# Reading a nanobody interface on a phosphohexomutase domain

The starting design is a 118-residue nanobody that sits across a helix of its target and the strand and loop that follow. That target is a bacterial alpha-D-phosphohexomutase C-terminal domain-containing protein. All structures and binding effects here are model predictions, so experiments might tell a different story.

Target sequence: MLNYSLFPSSGEINSKLDHPKAAIDRVFLAYEAAAENIDYTDGISMEFADWRFNLRSSNTEPVVRLNVESRGDEALMQEKITAILALLRG

Starting nanobody: EVQLLESGGGEVQPGGSLRLSCAASGFTFSDYIMHWYRQAPGKQREWVSLIRRKGRFNYAESVKGRFTISRDNAKNTLYLQMSSLRAEDTAVYYCARGEGAYLSYYVWGQGTLVTVKP

Computed backbone of the complex, before any changes:
Amino acid sequence: MLNYSLFPSSGEINSKLDHPKAAIDRVFLAYEAAAENIDYTDGISMEFADWRFNLRSSNTEPVVRLNVESRGDEALMQEKITAILALLRG
Amino acid sequence: EVQLLESGGGEVQPGGSLRLSCAASGFTFSDYIMHWYRQAPGKQREWVSLIRRKGRFNYAESVKGRFTISRDNAKNTLYLQMSSLRAEDTAVYYCARGEGAYLSYYVWGQGTLVTVKP
Repeated sequence: MLNYSLFPSSGEINSKLDHPKAAIDRVFLAYEAAAENIDYTDGISMEFADWRFNLRSSNTEPVVRLNVESRGDEALMQEKITAILALLRG
Repeated sequence: EVQLLESGGGEVQPGGSLRLSCAASGFTFSDYIMHWYRQAPGKQREWVSLIRRKGRFNYAESVKGRFTISRDNAKNTLYLQMSSLRAEDTAVYYCARGEGAYLSYYVWGQGTLVTVKP
């Protein structure tokens, strides 16, 4: 119970974008150097000391799906959601 | 011309080991994230591992603890040391040069076949 509240999660946030590939690349370029782990199993996941995100694109629609999680820090999660959505929109 | 040439595939018994190599040419090898992918017959191409420009690395969960990625920037060569091989590791293994986040921009090698006999 306590452990479950330590990982706030945004759930899946969908964005309709004119250029999904370029949008994802902007996020990649912004975060790649600082990431502790990068995983390509399902889209792109990046992990940091206290938070992580996953980005996926649809093969059939101009939609990018974002998920953000943090370690017990709701404010951090919201900050990163805002920052990443701004990069996606360009 | 950018080229990636994999080698080192072959047949091996379960529990065995193989080392794959990927010779890179036509670009500044040290500037790129390099990947291994694999594709079993009838399946989608699956990410296996990456190694970043400064030598940090990540693995798919299915190979963690059994496979080791490395690079030799002086020789423009990427390696994959595979150990404790299992039947499900049977696949064509591909070297890939990363191009940001999007797979369609990657440069791919021709692949090298690894067969783990049942």

Numbering runs sequentially along each chain, with no antibody scheme. In the binder's CDR2 loop, R52, R56 and N58 hydrogen-bond to the target between E32 and I38, while R53 forms a salt bridge with target E32. Binder H35, W47 and L50 gather around target Y40, and I33 in CDR1 rests against target E32. From CDR3, A101 and Y102 meet the target helix between K21 and F28.

Each round compares a variant with the reference, the best design so far, which at first is the starting design.

## CDR2 and the end of the target helix

Round 1. How would you rate R52Y with R53N: helps, hurts, or neutral?

Prediction: It hurts badly. In the reference, R52 hydrogen-bonds to the backbone of target E32 and A35 and leans on I38, while binder R53 pairs with the E32 carboxylate. The variant cannot be placed reliably on the target. Losing positive charge beside an acidic surface is a plausible cause, though neither change can be blamed alone.

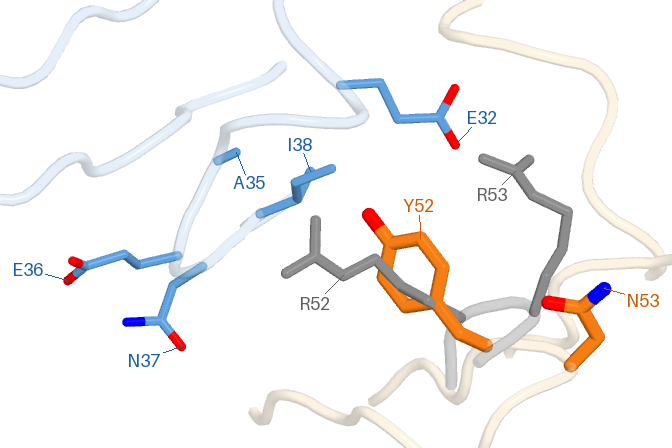
R52Y and R53N near target E32, A35 and I38, with old side chains in gray, new ones in orange and target residues in blue. Dashes in these pictures mark polar contacts in a single prediction; the text goes by what most predictions agree on, which may be fewer bonds.

Round 2. Can you tell whether R53N with N58L improves or worsens binding?

Prediction: It worsens binding greatly. Besides giving up the salt bridge, this pair removes the N58 amide, which hydrogen-bonds to target N37 and the backbone of I38. A leucine side chain cannot make such bonds. That may contribute, but there is no trustworthy bound structure to inspect.

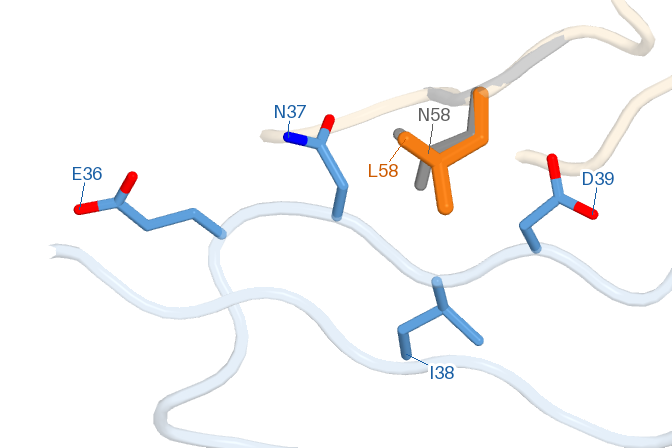
N58L beside target N37 and I38, with the variant laid onto the earlier design's pose.

Round 3. Does the nanobody bind the target better with R56S?

Prediction: No, worse. Binder R56 lies against target E36 and hydrogen-bonds to the backbone of A35 and E36. Serine is polar too, but probably too short to span that distance. How the variant sits is uncertain.

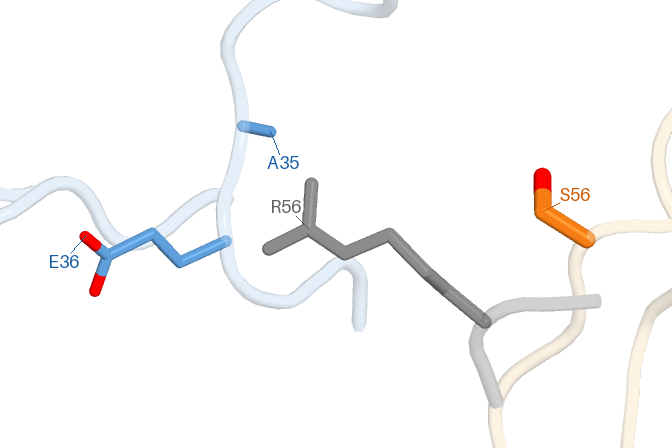
R56S beside target A35 and E36.

Round 4. Is R52K deleterious to binding?

Prediction: Yes, deleterious. Lysine keeps the positive charge, yet the variant finds no dependable placement. Arginine's flat guanidinium group can donate hydrogen bonds in several directions, and it likely bridges the backbone of target E32 and A35 in a way that lysine's compact amine cannot match.

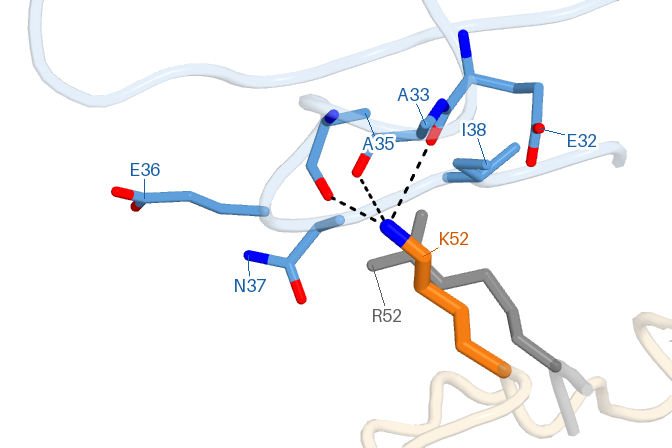
R52K near target E32, A35 and I38.

## CDR3, the helix face and nearby CDR2 positions

Round 5. Does N58T with G100W help, hurt, or make no difference?

Prediction: It hurts a great deal. Threonine shortens the binder's reach toward target N37 and I38. Tryptophan puts a bulky ring where G100 only grazes target D25, F28 and Y40. Lost hydrogen bonds or crowding could each explain why no convincing complex emerges. The starting design remains the reference.

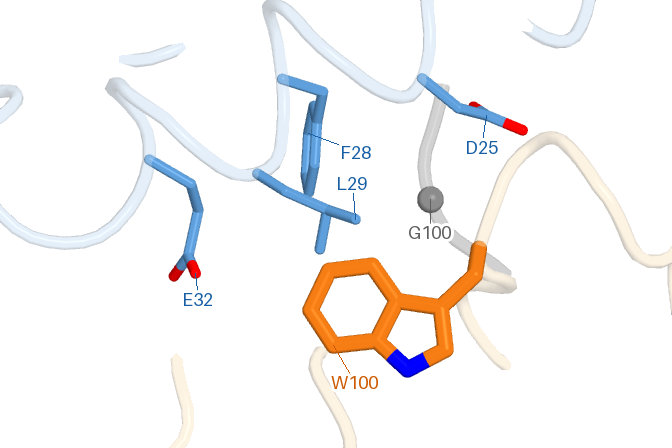
G100W near target D25, F28 and L29, with the variant laid onto the earlier design's pose.

Round 6. Do K54G and A101V together improve or worsen binding?

Prediction: They improve it greatly, and both enter the reference. Binder position 54 makes no lasting contact before or after. A101 touches target I24 and F28, with a backbone hydrogen bond to D25, whereas V101 nestles among target I24, G43, I44 and S57. Binder I33 and E99 also gain contact with target F28, and Y102 with target P20.

Valine's branched side chain may fill a largely nonpolar hollow better than alanine's methyl. Glycine at 54 could also ease the CDR2 turn, so the credit belongs to the pair.

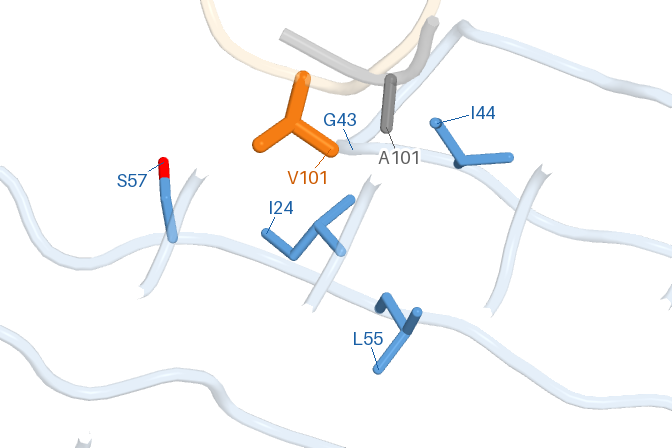
A101V among target I24, G43, I44 and S57, with the earlier binder laid onto the variant's pose.

Round 7. Is binding better with L103G?

Prediction: No, worse. Neither residue holds a contact with the target, but the neighbors shift. Binder V101 loses target G43, and Y102 loses target P20 and S57. New backbone hydrogen bonds to target Y40 and D25, and packing of binder R56 against target E36, apparently do not compensate. Glycine may leave CDR3 too flexible.

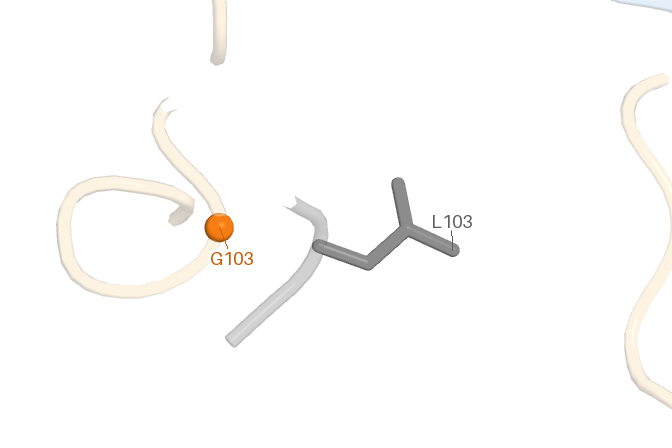
L103G, with the earlier binder laid onto the variant's pose and no target residue near enough to draw.

Round 8. Does F57T harm binding?

Prediction: No; it is advantageous, and T57 joins the reference. Binder position 57 has no consistent target contact in either form. Elsewhere, binder I33 slips off target E32, and N58 loses its packing against target N37 and its hydrogen bond to the I38 backbone. The contacts do not explain this gain.

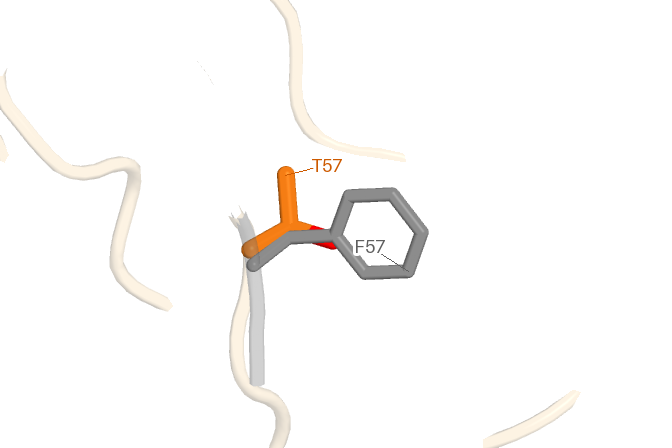
F57T, with no target residue close enough to be shown.

Round 9. How does L50F with V101G rate: helpful, harmful, or neutral?

Prediction: Very harmful. Binder L50 fits against target I38 and Y40, where a phenyl ring may be too large. Glycine at 101 removes the side chain that reaches target I24, G43, I44 and S57. The variant has no well-defined position, and either change could be responsible.

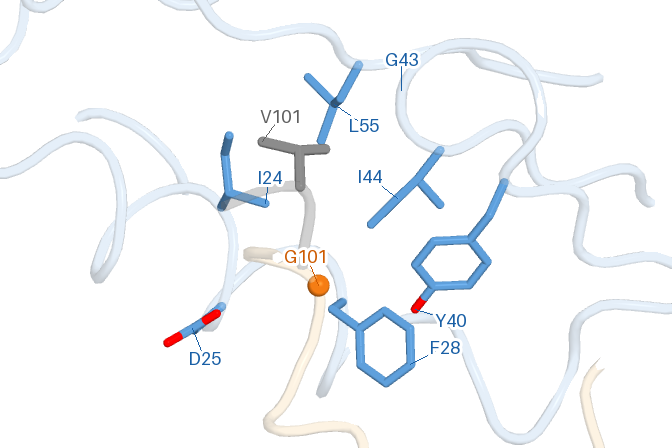
V101G near target I24, G43 and I44, with the variant laid onto the earlier design's pose.

Round 10. Would you expect V101Y to improve or worsen binding?

Prediction: It worsens binding. Tyrosine keeps valine's partners, reaches the target's own R56 and hydrogen-bonds to the backbone of target S57. Binder Y102 also gains a bond to that serine, and N58 settles against target N37. These added contacts do not account for the loss, though fitting a large polar ring here may carry a cost in strain or displaced water.

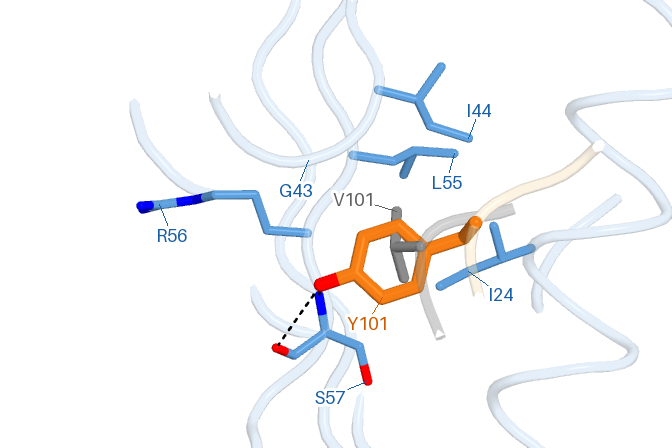
V101Y among target I24, G43, I44, R56 and S57.

Round 11. Does the nanobody hold the target better with G100K?

Prediction: No, much worse. Glycine only skims the target here, while lysine lies against target D25. Binder V101 gains contacts with target D25 and F28, but I33 and E99 both lose that phenylalanine, and R52 loses its bond to the target E32 backbone. A long side chain seems to displace its neighbors, even with an opposite charge close by.

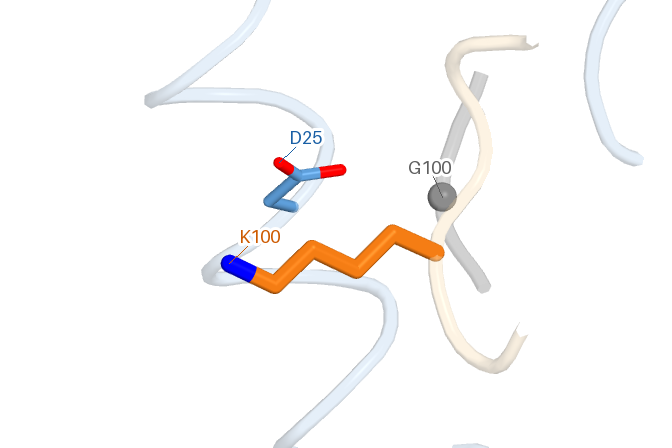
G100K beside target D25, with the earlier binder laid onto the variant's pose.

Round 12. Is Y102L detrimental to binding?

Prediction: Yes, strongly. Tyrosine spreads across target P20, K21, I24 and S57, while leucine meets only K21 and D25. Binder V101 trades target G43 and S57 for K21, R52 switches a backbone partner from target E32 to E36, and G100 gains a bond to target Y40. The broad ring probably helps seat the whole loop.

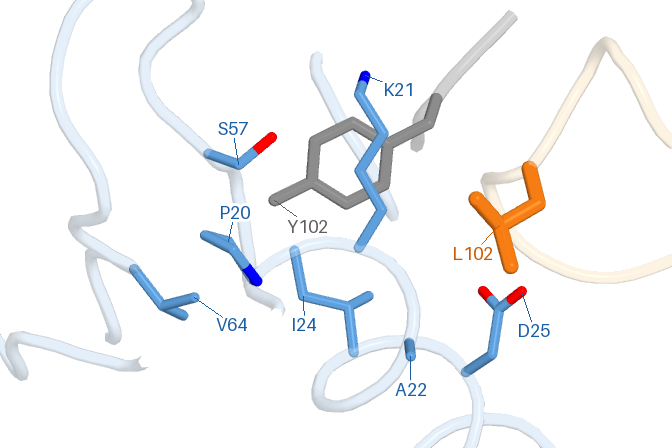
Y102L near target P20, K21, I24, D25 and S57.

## Along the target from E32 to Y40

Round 13. Is R56F a help, a hindrance, or neutral?

Prediction: A large hindrance. In the current reference, binder R56 donates a hydrogen bond to the backbone of target A35. Phenylalanine's ring offers neither a donor nor a positive charge, which likely suits this acidic stretch poorly. No reliable binding arrangement appears.

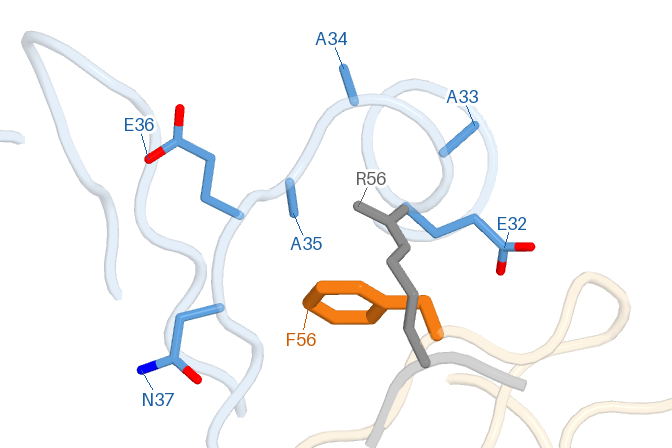
R56F near target E32, A35 and E36.

Round 14. Does combining I33L and R52Y improve or worsen binding?

Prediction: It worsens binding sharply. Binder L33 only brushes target F28, where isoleucine rests against it. Y52 keeps contact with target I38 but lacks arginine's bonds to the E32 and A35 backbone. Binder N58 swaps packing on target I38 for a bond to its backbone, and V101 loses target S57. Both changed positions give something up, so their shares are unclear.

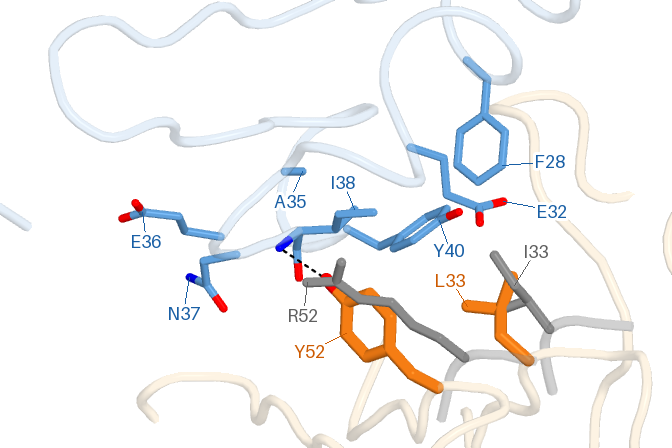
R52Y and I33L near target F28, E32, A35 and I38.

Round 15. Does R56Y make the nanobody bind better?

Prediction: No, far worse. Unlike phenylalanine, tyrosine has a hydroxyl that could in principle bond to the target A35 backbone, yet this variant's placement is also unresolved. Taken together, serine, phenylalanine and tyrosine suggest that binder position 56 depends on arginine's combination of reach, charge and hydrogen bonding.

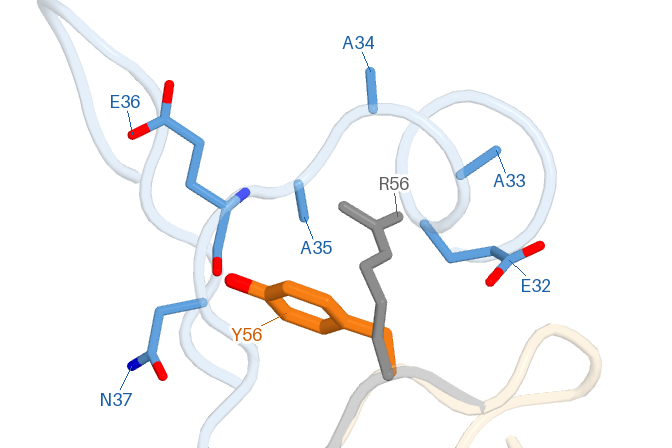
R56Y near target A35 and E36, with the variant laid onto the earlier design's pose.

Round 16. Is Y106K damaging to binding?

Prediction: Yes, severely. Binder Y106 makes only glancing contact with target Y40, and lysine makes none that persists. Binder E99 loses target F28, V101 moves from target G43 and S57 to F28, and the backbones of V101 and Y102 bond to target D25. The aromatic ring may matter chiefly as a support for CDR3's shape.

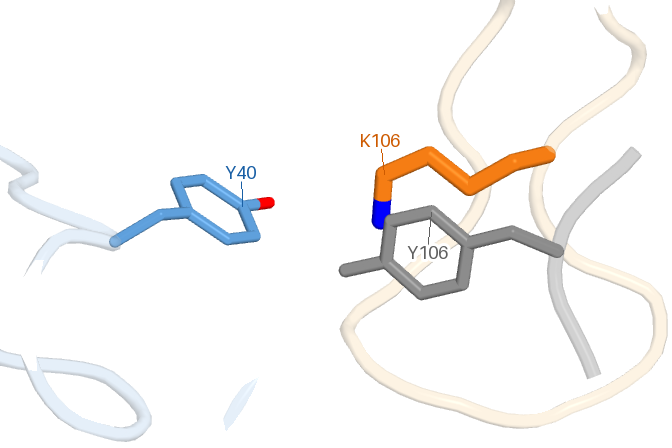
Y106K near target Y40.

Round 17. How would you rate L50M with N58L: helps, hurts, or neutral?

Prediction: It hurts heavily. Methionine is more flexible than the leucine lying against target I38 and Y40, and L58 cannot keep asparagine's hydrogen bond to target N37. The variant does not settle convincingly on the target. Every variant at binder position 58 fares poorly, but each carries a second change, so the case for asparagine is circumstantial.

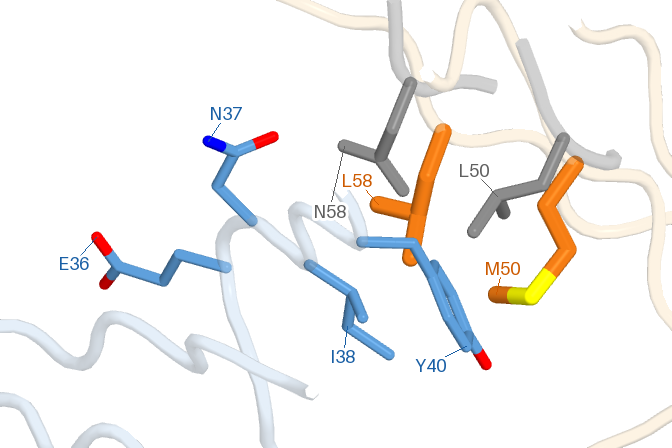
N58L and L50M beside target N37, I38 and Y40.

Round 18. Can you tell whether R52S improves or worsens binding?

Prediction: It worsens binding greatly. Serine is probably too small to reach the backbone of target E32 and A35 or to cover I38, and the bound geometry is left in doubt. Alongside R52K, this suggests that both arginine's length and its tip matter.

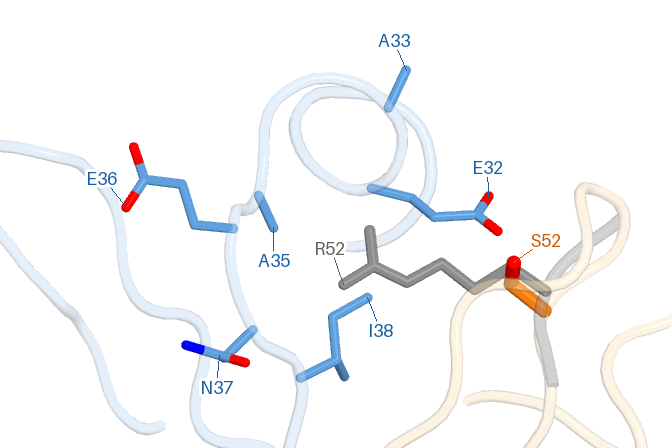
R52S near target E32, A35 and I38.

## The helix around target F28

Round 19. Does the nanobody bind the target better with E99I?

Prediction: Yes, better, and the change is kept. Binder E99 touches target F28, while I99 lies along D25, F28 and L29. Isoleucine plausibly offers a better nonpolar match to F28 and L29, and it also removes a negative charge near target D25.

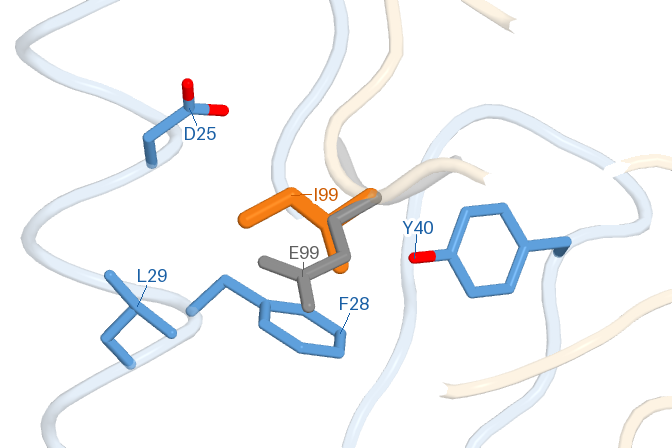
E99I near target D25, F28, L29 and Y40.

## The whole interface

The best design of the series carries K54G, F57T, E99I and A101V. It is predicted to bind far better than the starting design, and its interface is modelled with confidence.

Final nanobody: EVQLLESGGGEVQPGGSLRLSCAASGFTFSDYIMHWYRQAPGKQREWVSLIRRGGRTNYAESVKGRFTISRDNAKNTLYLQMSSLRAEDTAVYYCARGIGVYLSYYVWGQGTLVTVKP

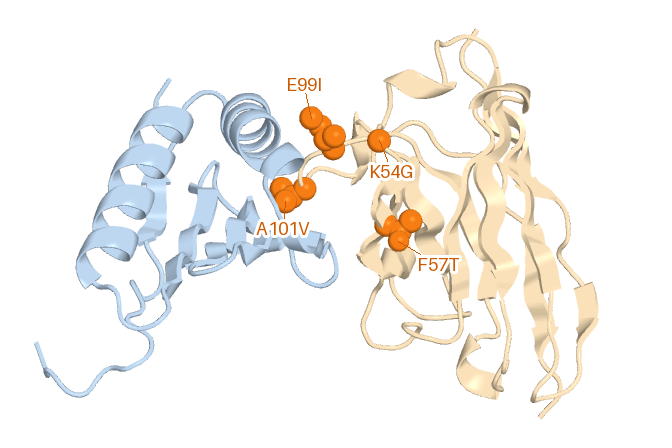
The final complex, with the target in pale blue, the binder in pale orange and side chains that differ from the start as orange spheres.

Along the acidic stretch from target E32 to I38, the predictions favor hydrogen-bond donors and positive charge. The clearest cases are arginines at binder positions 52 and 56, which reach the target backbone. Binder R53 pairs with target E32, N58 bonds to target N37, and L50 covers target I38 and Y40, though these positions are only changed in pairs. Binder H35 and W47 also flank target Y40 and are never varied.

Against the helix and its neighboring hollow, the predictions favor nonpolar surfaces of matching size: isoleucine at binder position 99, valine at 101 and tyrosine's ring at 102, with glycine at 100 leaving room for a close approach. Away from the main contacts, they favor threonine at 57 and keeping L103 and Y106, which may brace CDR3.

The predictions argue against replacing the contacting CDR2 arginines, adding a long side chain at 100, enlarging 101 to tyrosine, or treating a residue as dispensable because it hardly meets the target.